What should an antibody do with a helix that shows it a tryptophan?

The most distinctive feature of this site is a tryptophan near the end of a target helix, flanked by tyrosines and isoleucines, with an acidic loop just beyond. The target is a response regulator transcription factor from Variovorax, and the binder is an antibody Fv with a heavy chain (HC) and a light chain (LC), each numbered sequentially. Structures and effects alike are computed here: plausible model predictions that nobody has verified at the bench.

Target sequence: MNSEEAKLASLRQKEWHVIRAVVEASIAPNKTLASRLFVTEHTFRNHLTSIYQKLGVTKRLELYIYAIWYQLDVVPE
Starting binder, HC then LC: VH: EVQLQQSGTVLARPGTSVKMSCKASGYTFTSPNIHWVKQRPGQGLEWIGSIGPGRVKINYKQKFKGKAKLTAVTSASTAYMEVNSLTNEDSAVYYCTRFDFQDLRDYWGQGTLVTVSA VL: DIQMTQTTSSLSASLGDRVTIGCRASQDDISIKNWYQQKPDGAVRLLIYYLQHKTSGVPSRFSGSGSGTHFSLTISNLEQEDIGTYFCHQMDTGHQTFGSGTKLEIK

Predicted structure:
């Protein structure tokens, strides 16, 4: 498995849902997205931090750009 | 370094099909995340479609649905595009391209020239 | 689909000039806006992604800016190697669109 495939394989199901939420509403505040996913904003931010570390991005804008370029808008089963 | 090597020039007759390839090589390769771009002589760039990594998500610009077919063989690091029912309007250079976030740059194949003539 | 309009198809300038190439999107949306360069030999590269971020190896004389539906690429201190055609571009999860291009020539 190459390094990019390993990064994607390391993502938990909840993290994929967070990525999809960011892609669908890139400008929505974290509180809004957290509410849509039925988690606290604190939990949502923890998911973002985990995603950033796994994908090698540093902020939500970079995650959005990464997800658009790699077409990560569909949660794998 | 990373390269996208495309298949060679095609001389085709109207009504036939062409299948061209785009092979990734180098010390880093991810699942296919390839975009295809058409350029007619003297014209601008036109996006055809894309095939995403590790999944069956395939996107086409509306005018190319049913005209172009994108596939990939991940184990061979190769993406393919088939263009059917060729007409003179399909005479173009076809590029494959991908962006790499580790390198923070894009990579383009050298292009495949397709010439359709009677 | 979003349309990307470059009203200037050709631009002549002198070495050392500051040139600005404009682009307008048909809608103000959240899609990513980019700039591509095609050299006279046909080689294409992404210069600027997401309005203002330079890809690796892009000279500092290139800069991007914009907001809403209007964005631009600026080349300061024009050099011979900057000859080519510049395409604005947008992308989202499903689709991409190129502008018609602006050919930059040295007079």
């Amino acid at each position: 498995m190459n390094s990019e495939e390993a990064k994607l394989a390391s993502l938990r199901q909840k993290e994929w849902h967070v990525i999809r939420a960011v892609v669908e509403a890139s400008i929505a505040p974290n509180k809004t997205l957290a509410s849509r996913l039925f988690v606290t904003e604190h939990t949502f931010r923890n998911h973002l931090t985990s995603i950033y570390q796994k994908l090698g991005v540093t902020k939500r804008l970079e995650l959005y750009i990464y997800a658009i370029w790699y077409q990560l808008d569909v949660v794998p089963e | 370094e990373v390269q996208l090597q495309q298949s060679g020039t095609v001389l085709a007759r109207p009504g036939t099909s062409v299948k061209m390839s785009c092979k990734a090589s180098g010390y880093t390769f991810t699942s296919p995340n390839i975009h295809w771009v058409k350029q007619r002589p003297g014209q601008g760039l036109e996006w055809i479609g894309s095939i995403g990594p590790g999944r069956v998500k395939i996107n086409y610009k509306q005018k190319f649905k049913g005209k172009a077919k994108l596939t990939a063989v991940t184990s061979a690091s190769t993406a393919y595009m088939e263009v059917n029912s060729l007409t003179n309007e399909d005479s173009a250079v076809y590029y494959c391209t991908r962006f790499d976030f580790q390198d923070l740059r894009d990579y383009w194949g050298q292009g495949t020239l397709v010439t359709v003539s009677a | 689909d979003i349309q990307m309009t470059q009203t200037t198809s050709s631009l002549s300038a002198s070495l050392g000039d500051r040139v600005t190439i404009g682009c307008r999107a048909s809608q103000d949306d959240i899609s990513i806006k980019n700039w591509y360069q095609q050299k006279p030999d046909g080689a294409v590269r992404l210069l600027i992604y997401y309005l203002q971020h330079k890809t690796s190896g892009v000279p500092s004389r290139f800069s991007g800016s914009g907001s809403g539906t209007h964005f631009s690429l600026t080349i300061s201190n024009l050099e011979q190697e900057d000859i080519g055609t510049y395409f604005c571009h947008q992308m989202d999860t499903g689709h991409q669109t190129f502008g018609s291009g602006t050919k930059l020539e040295i007079k």

The tryptophan is Trp69. In the starting model, HC Phe99 and Phe101, LC Leu46 and LC Met91 all packed on it. Phe101 also covered Ile65, Tyr66 and Tyr70. Around that greasy core sat polar contacts: HC Ser50 and Asn59 hydrogen-bonded to Gln71, and HC Lys57 formed a salt bridge with Asp73. Each variant below was built on the incumbent, the best design at that point.

The first variant was LC Y49K. Tyr49, a framework residue, packed on target Ile65. Introduced into this binder, Y49K was predicted to be a large setback for binding, so the starting design remained the incumbent. The model could not place Lys49 with any confidence, so its contacts can't be read. A likely reason is that a charged chain is a poor substitute for an aromatic ring beside isoleucine.

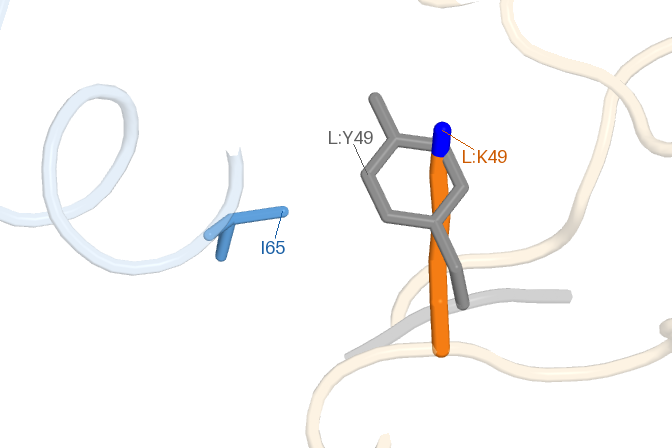
LC Y49K, with the old side chain in gray, the new one in orange and target Ile65 in blue. Throughout, dashed lines are the polar contacts of just the one model drawn; some don't hold up in repeat predictions, and the text doesn't count them.

Next came LC D92S, in CDR-L3. Asp92 made only slight contact with target Ile68. Compared with the incumbent, D92S was predicted to preserve affinity for the target, and the incumbent stayed. Ser92 touched Ile68 just as lightly. Neither small polar side chain seems to have had much to offer a hydrophobic neighbor.

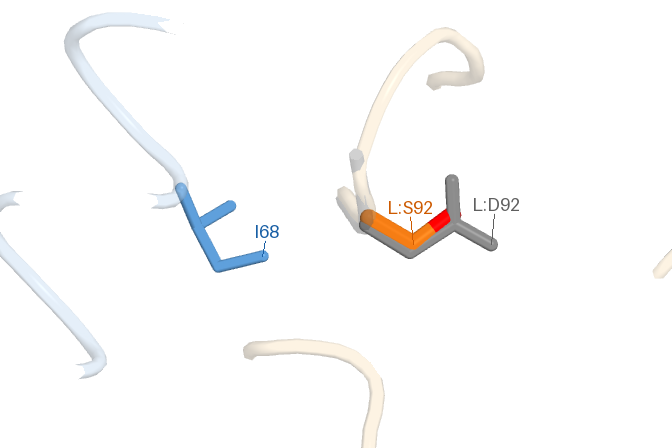
LC D92S beside target Ile68.

HC D100F changed a CDR-H3 residue that only grazed target Tyr70. Here D100F kept predicted binding steady, and the incumbent was retained. Phe100 still only grazed Tyr70, so the added aromatic bulk probably found little surface to cover.

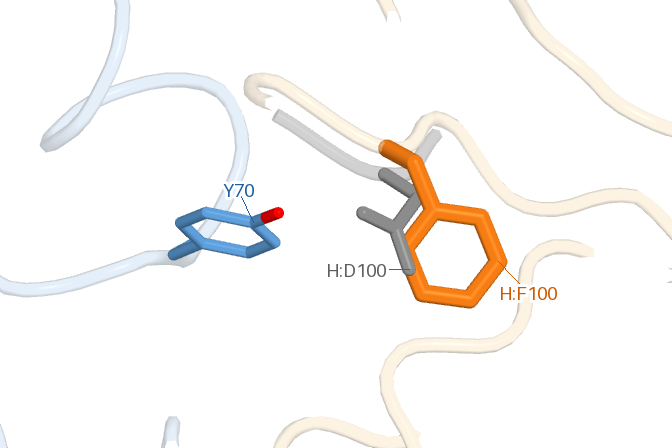
HC D100F beside target Tyr70.

HC K57N removed the CDR-H2 lysine that formed the salt bridge with target Asp73. Re: K57N on this binder — it was predicted to bind the target more loosely, and was not kept. Asn57 hydrogen-bonded to Asp73 and to the backbone of Gln71, and packed on Val74. Those contacts apparently did not make up for the lost positive charge opposite an aspartate.

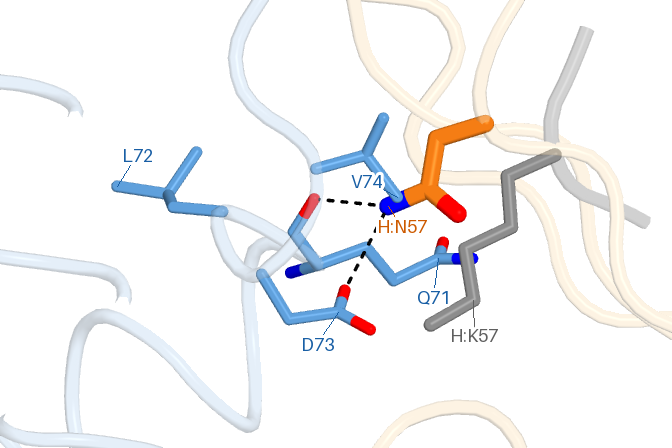
HC K57N with target Gln71, Leu72, Asp73 and Val74.

LC T93E altered a CDR-L3 threonine that packed on target Val23, Ile68 and Asp73. Tagged T93E; the binder was now expected to bind the target less readily, and the incumbent held. Glu93 kept only the Val23 contact and put a negative charge near Asp73, where repulsion is the likely problem. Nearby, LC Ile30 lost its backbone hydrogen bond to Tyr64 and packed on Ile27 instead.

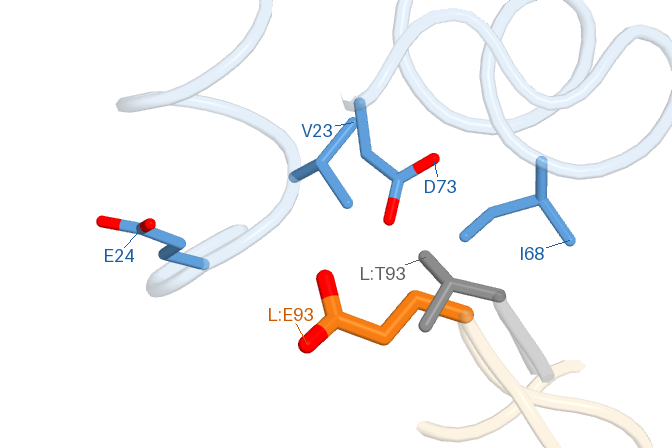
LC T93E with target Val23, Glu24, Ile68 and Asp73.

LC M91H replaced the CDR-L3 methionine that packed on target Ile68 and Trp69. The M91H change was predicted to hurt binding, and the incumbent was unchanged. His91 still packed on both residues, so its own contacts don't explain the drop; its greater polarity in a greasy spot may. HC Phe101 also shifted, losing Tyr70 while gaining Val57 and Glu62.

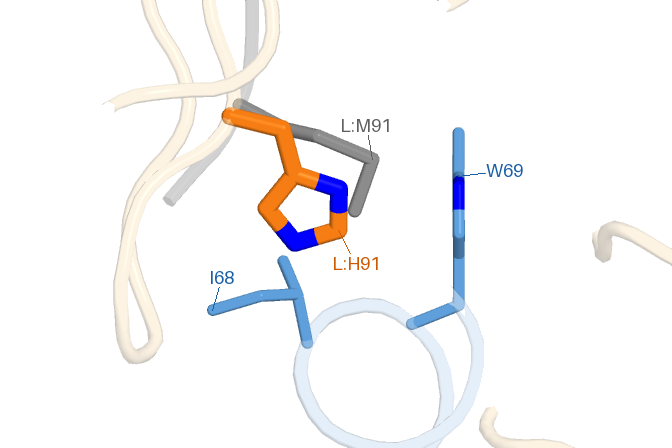
LC M91H with target Ile68 and Trp69.

Then a triple, HC T30Y+S50P+F99Y. Thr30 in CDR-H1 scarcely met target Asn2, Ser50 in CDR-H2 hydrogen-bonded to Gln71, and Phe99 in CDR-H3 packed on Trp69. Introduced into this binder, the set was predicted to be a large setback for binding, and it was dropped. None of the three new residues was placed confidently. Proline's side chain cannot supply serine's hydrogen bond, which may have contributed, but the substitutions can't be separated.

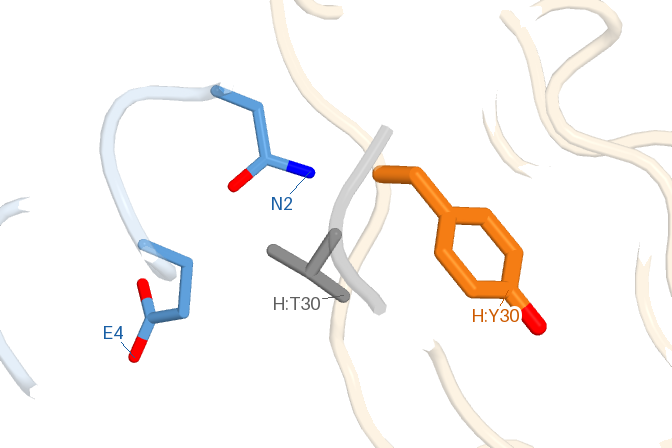
HC T30Y, from the triple variant, with target Asn2 and Glu4.

HC F29S swapped a CDR-H1 phenylalanine that made only faint contact with target Asn2. Compared with the incumbent, F29S was predicted to preserve affinity for the target, so nothing was carried forward. Ser29 touched Asn2 and Glu4 just as faintly. With so little contact before or after, a flat result is unsurprising.

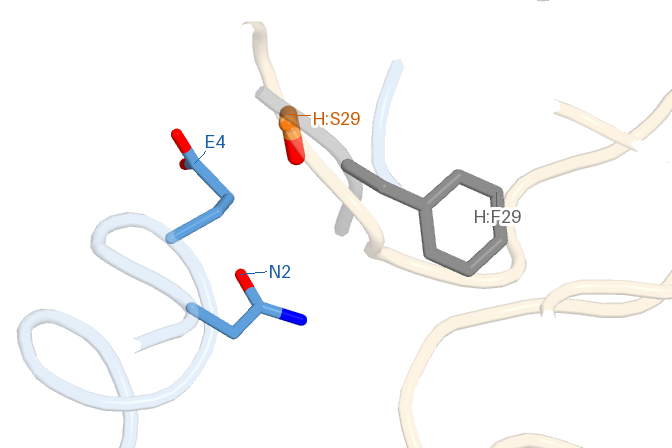
HC F29S with target Asn2 and Glu4.

LC Y50G took away the CDR-L2 tyrosine that packed on target Leu61 and Ile65. Here Y50G lowered predicted binding, and the incumbent stayed. Gly50 had no lasting contact with the target. Having no side chain, glycine probably left that hydrophobic patch uncovered.

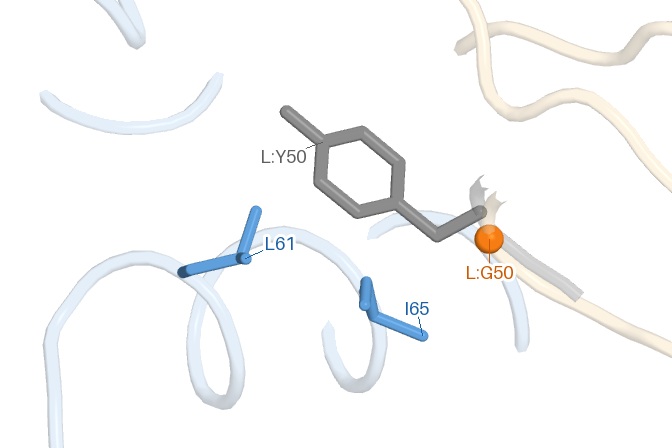
LC Y50G with target Leu61 and Ile65.

Another triple joined HC T30R+F101L with LC Y49G. HC Thr30 hardly met target Asn2, LC Tyr49 packed on Ile65, and HC Phe101 packed on Ile65, Tyr66, Trp69 and Tyr70, with a backbone hydrogen bond to Tyr70. Re: this triple on the binder — it was predicted to bind the target much more loosely, and was rejected. The model gave no trustworthy placement for any of the three. Losing two aromatic rings from a hydrophobic site is a plausible cause, though the shares can't be divided.

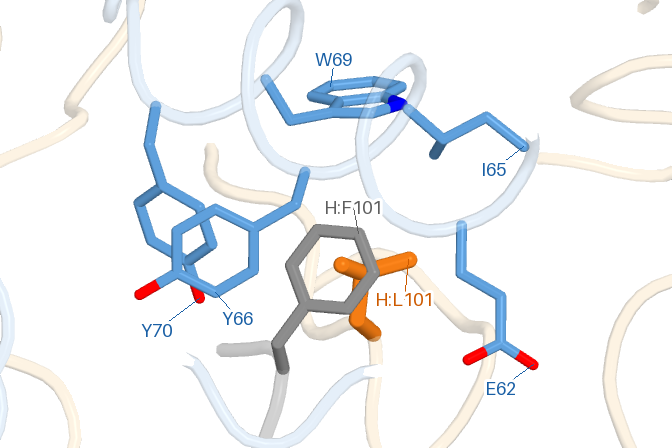
HC F101L, from the triple variant, with target Glu62, Ile65, Tyr66, Trp69 and Tyr70.

LC M91F returned to the methionine over target Ile68 and Trp69. Tagged M91F; the binder was now expected to bind the target less readily, and the incumbent held. Phe91 still packed on both residues. Elsewhere, LC Tyr50 lost Ile65 and LC Thr93 lost Asp73, while HC Thr30 gained Asn2 and LC Ile30 gained Ala25 and a backbone hydrogen bond to Ser26. The rigid ring may have fitted less well than flexible methionine, but the contacts don't settle it.

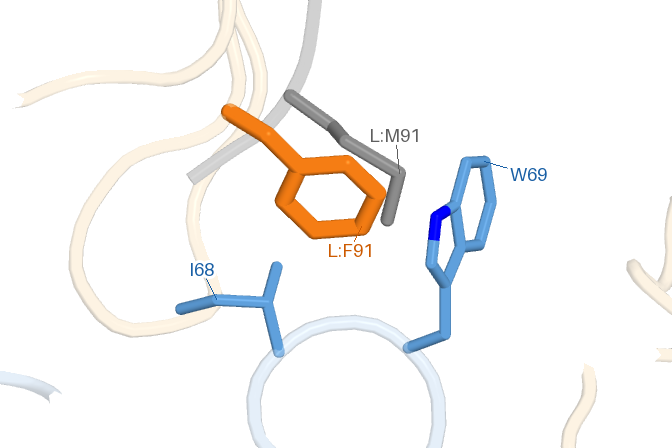
LC M91F with target Ile68 and Trp69.

HC N59F replaced the CDR-H2 asparagine that hydrogen-bonded to target Gln71. The N59F change was predicted to hurt binding, and the incumbent was kept. Phe59 packed on Gln71 but could not hydrogen-bond through its side chain, the likeliest cost. HC Phe101 gained Val57, and LC Thr93 lost Asp73.

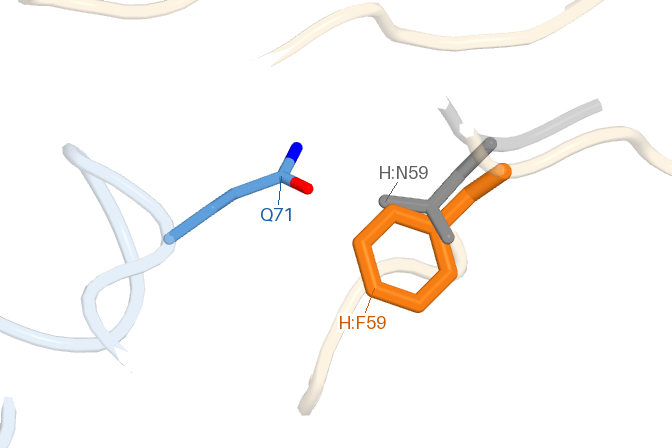
HC N59F with target Gln71.

LC D92Y went back to the CDR-L3 aspartate that only brushed target Ile68. Introduced into this binder, D92Y was predicted to be an improvement for binding, and it became the new incumbent. Tyr92 packed on Val23 and Ile68, and its side chain hydrogen-bonded to the backbone of Val23. A large aromatic side chain with a hydroxyl can do both jobs, which serine at this position did not.

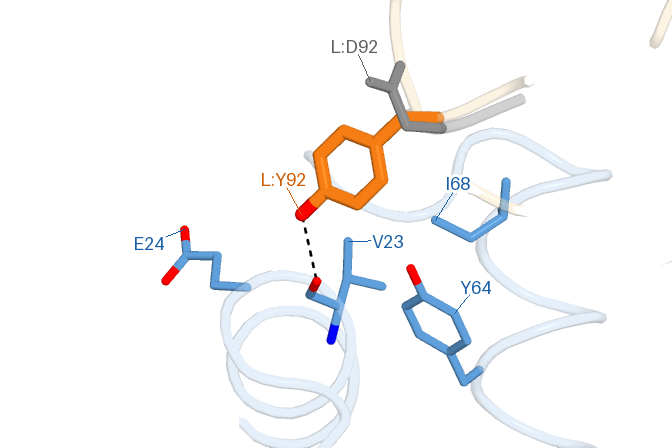
LC D92Y with target Val23, Glu24, Tyr64 and Ile68.

HC N33V changed a CDR-H1 asparagine that packed on target Tyr70 and hydrogen-bonded to the backbone of Trp69. Compared with the incumbent, N33V was predicted to enhance affinity for the target, so it was carried forward. Val33 gave up the hydrogen bond and packed on Tyr70 and Gln71. HC Pro32 now packed on Glu4, Leu8 and Tyr70, while HC Pro53 let go of Leu8 and Tyr70. Extra hydrophobic contact may have outweighed the lost hydrogen bond.

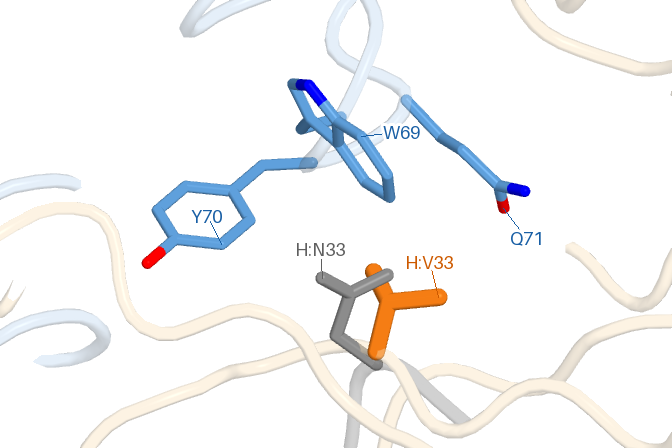
HC N33V with target Trp69, Tyr70 and Gln71.

LC I30N altered a CDR-L1 isoleucine whose backbone hydrogen-bonded to target Tyr64. Here I30N kept predicted binding steady, and the incumbent was unchanged. Asn30 kept that backbone bond and added a side-chain hydrogen bond to the backbone of Glu24. The gain may have been offset by the loss of a greasy side chain.

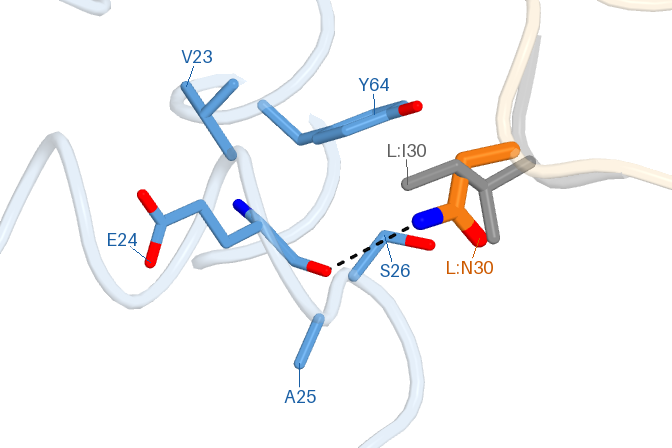
LC I30N with target Val23, Glu24, Ala25, Ser26 and Tyr64.

HC V33T+P53M+Q102V came as a set. Val33 packed on target Tyr70 and Gln71, Pro53 had no lasting contact, and Gln102 in CDR-H3 hydrogen-bonded to Glu4. Re: this set on the binder — it was predicted to bind the target more loosely, and was not kept. Thr33 only skimmed Trp69, Tyr70 and Gln71, Met53 skimmed Glu5, and Val102 skimmed Glu4. Valine's side chain cannot replace glutamine's hydrogen bond, one possible factor among three.

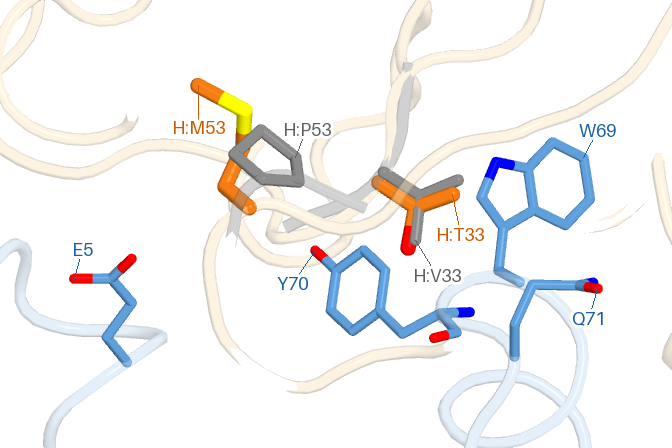
HC V33T and P53M, from the triple variant, with target Glu5, Trp69, Tyr70 and Gln71.

The next variant combined HC G54F with LC I30N+T93V. HC Gly54 in CDR-H2 had no lasting contact, LC Ile30 held its backbone bond to target Tyr64, and LC Thr93 packed on Ile68 and Asp73 and hydrogen-bonded to Asp73. Tagged G54F+I30N+T93V; the binder was now expected to bind the target more readily, and this became the incumbent. Phe54 packed on Met1, Glu5, Leu8 and Ala9, with a backbone hydrogen bond to Glu5. Asn30 bonded to the backbone of Glu24 and kept Tyr64, while Val93 packed on Val23, Ile68, Gln71 and Asp73. The new hydrophobic contacts around Phe54 are a plausible source of the gain, but the three were not tested apart in this background.

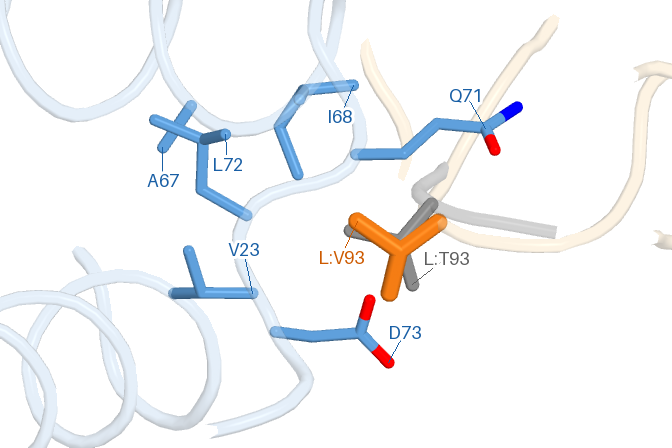
LC T93V, from the triple variant, with target Val23, Ala67, Ile68, Gln71, Leu72 and Asp73.

That last variant was the overall best, with a large predicted gain over the starting design. It carries HC N33V+G54F and LC I30N+D92Y+T93V.

Final binder, HC then LC: VH: EVQLQQSGTVLARPGTSVKMSCKASGYTFTSPVIHWVKQRPGQGLEWIGSIGPFRVKINYKQKFKGKAKLTAVTSASTAYMEVNSLTNEDSAVYYCTRFDFQDLRDYWGQGTLVTVSA VL: DIQMTQTTSSLSASLGDRVTIGCRASQDDNSIKNWYQQKPDGAVRLLIYYLQHKTSGVPSRFSGSGSGTHFSLTISNLEQEDIGTYFCHQMYVGHQTFGSGTKLEIK

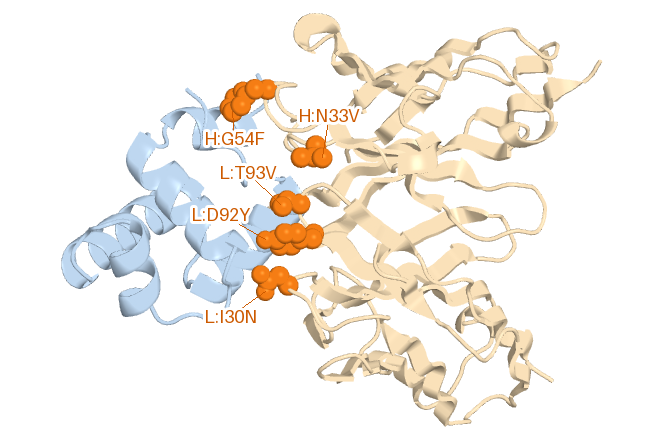
The whole final complex, target in pale blue and binder in pale orange, with side chains that differ from the start as orange spheres.

So what does this target want from a binder? The predictions favor a hydrophobic, largely aromatic center over Ile65, Ile68, Trp69 and Tyr70. HC Phe99 and Phe101 and LC Tyr49 and Tyr50 supply the rings. Lysine at LC 49 and glycine at LC 50 each looked costly alone; the evidence on both HC phenylalanines comes only from combinations. LC 91 favors methionine, since histidine and phenylalanine both fell short even with its contacts intact. LC 92 favors tyrosine, which reaches Val23 as well as Ile68. HC 33 favors valine over asparagine, and the case against threonine there is tied up with two other substitutions.

Around the rim, polarity and charge need matching. Keep lysine at HC 57 for Asp73 and asparagine at HC 59 for Gln71, and avoid a negative charge at LC 93. HC Ser50 and Gln102 also make hydrogen bonds worth keeping, though their replacements were only tried in groups. Phenylalanine at HC 54 and valine at LC 93 look promising on the same terms, while asparagine at LC 30 was neutral by itself. HC 29 and HC 100 barely met the target, and changing them did little.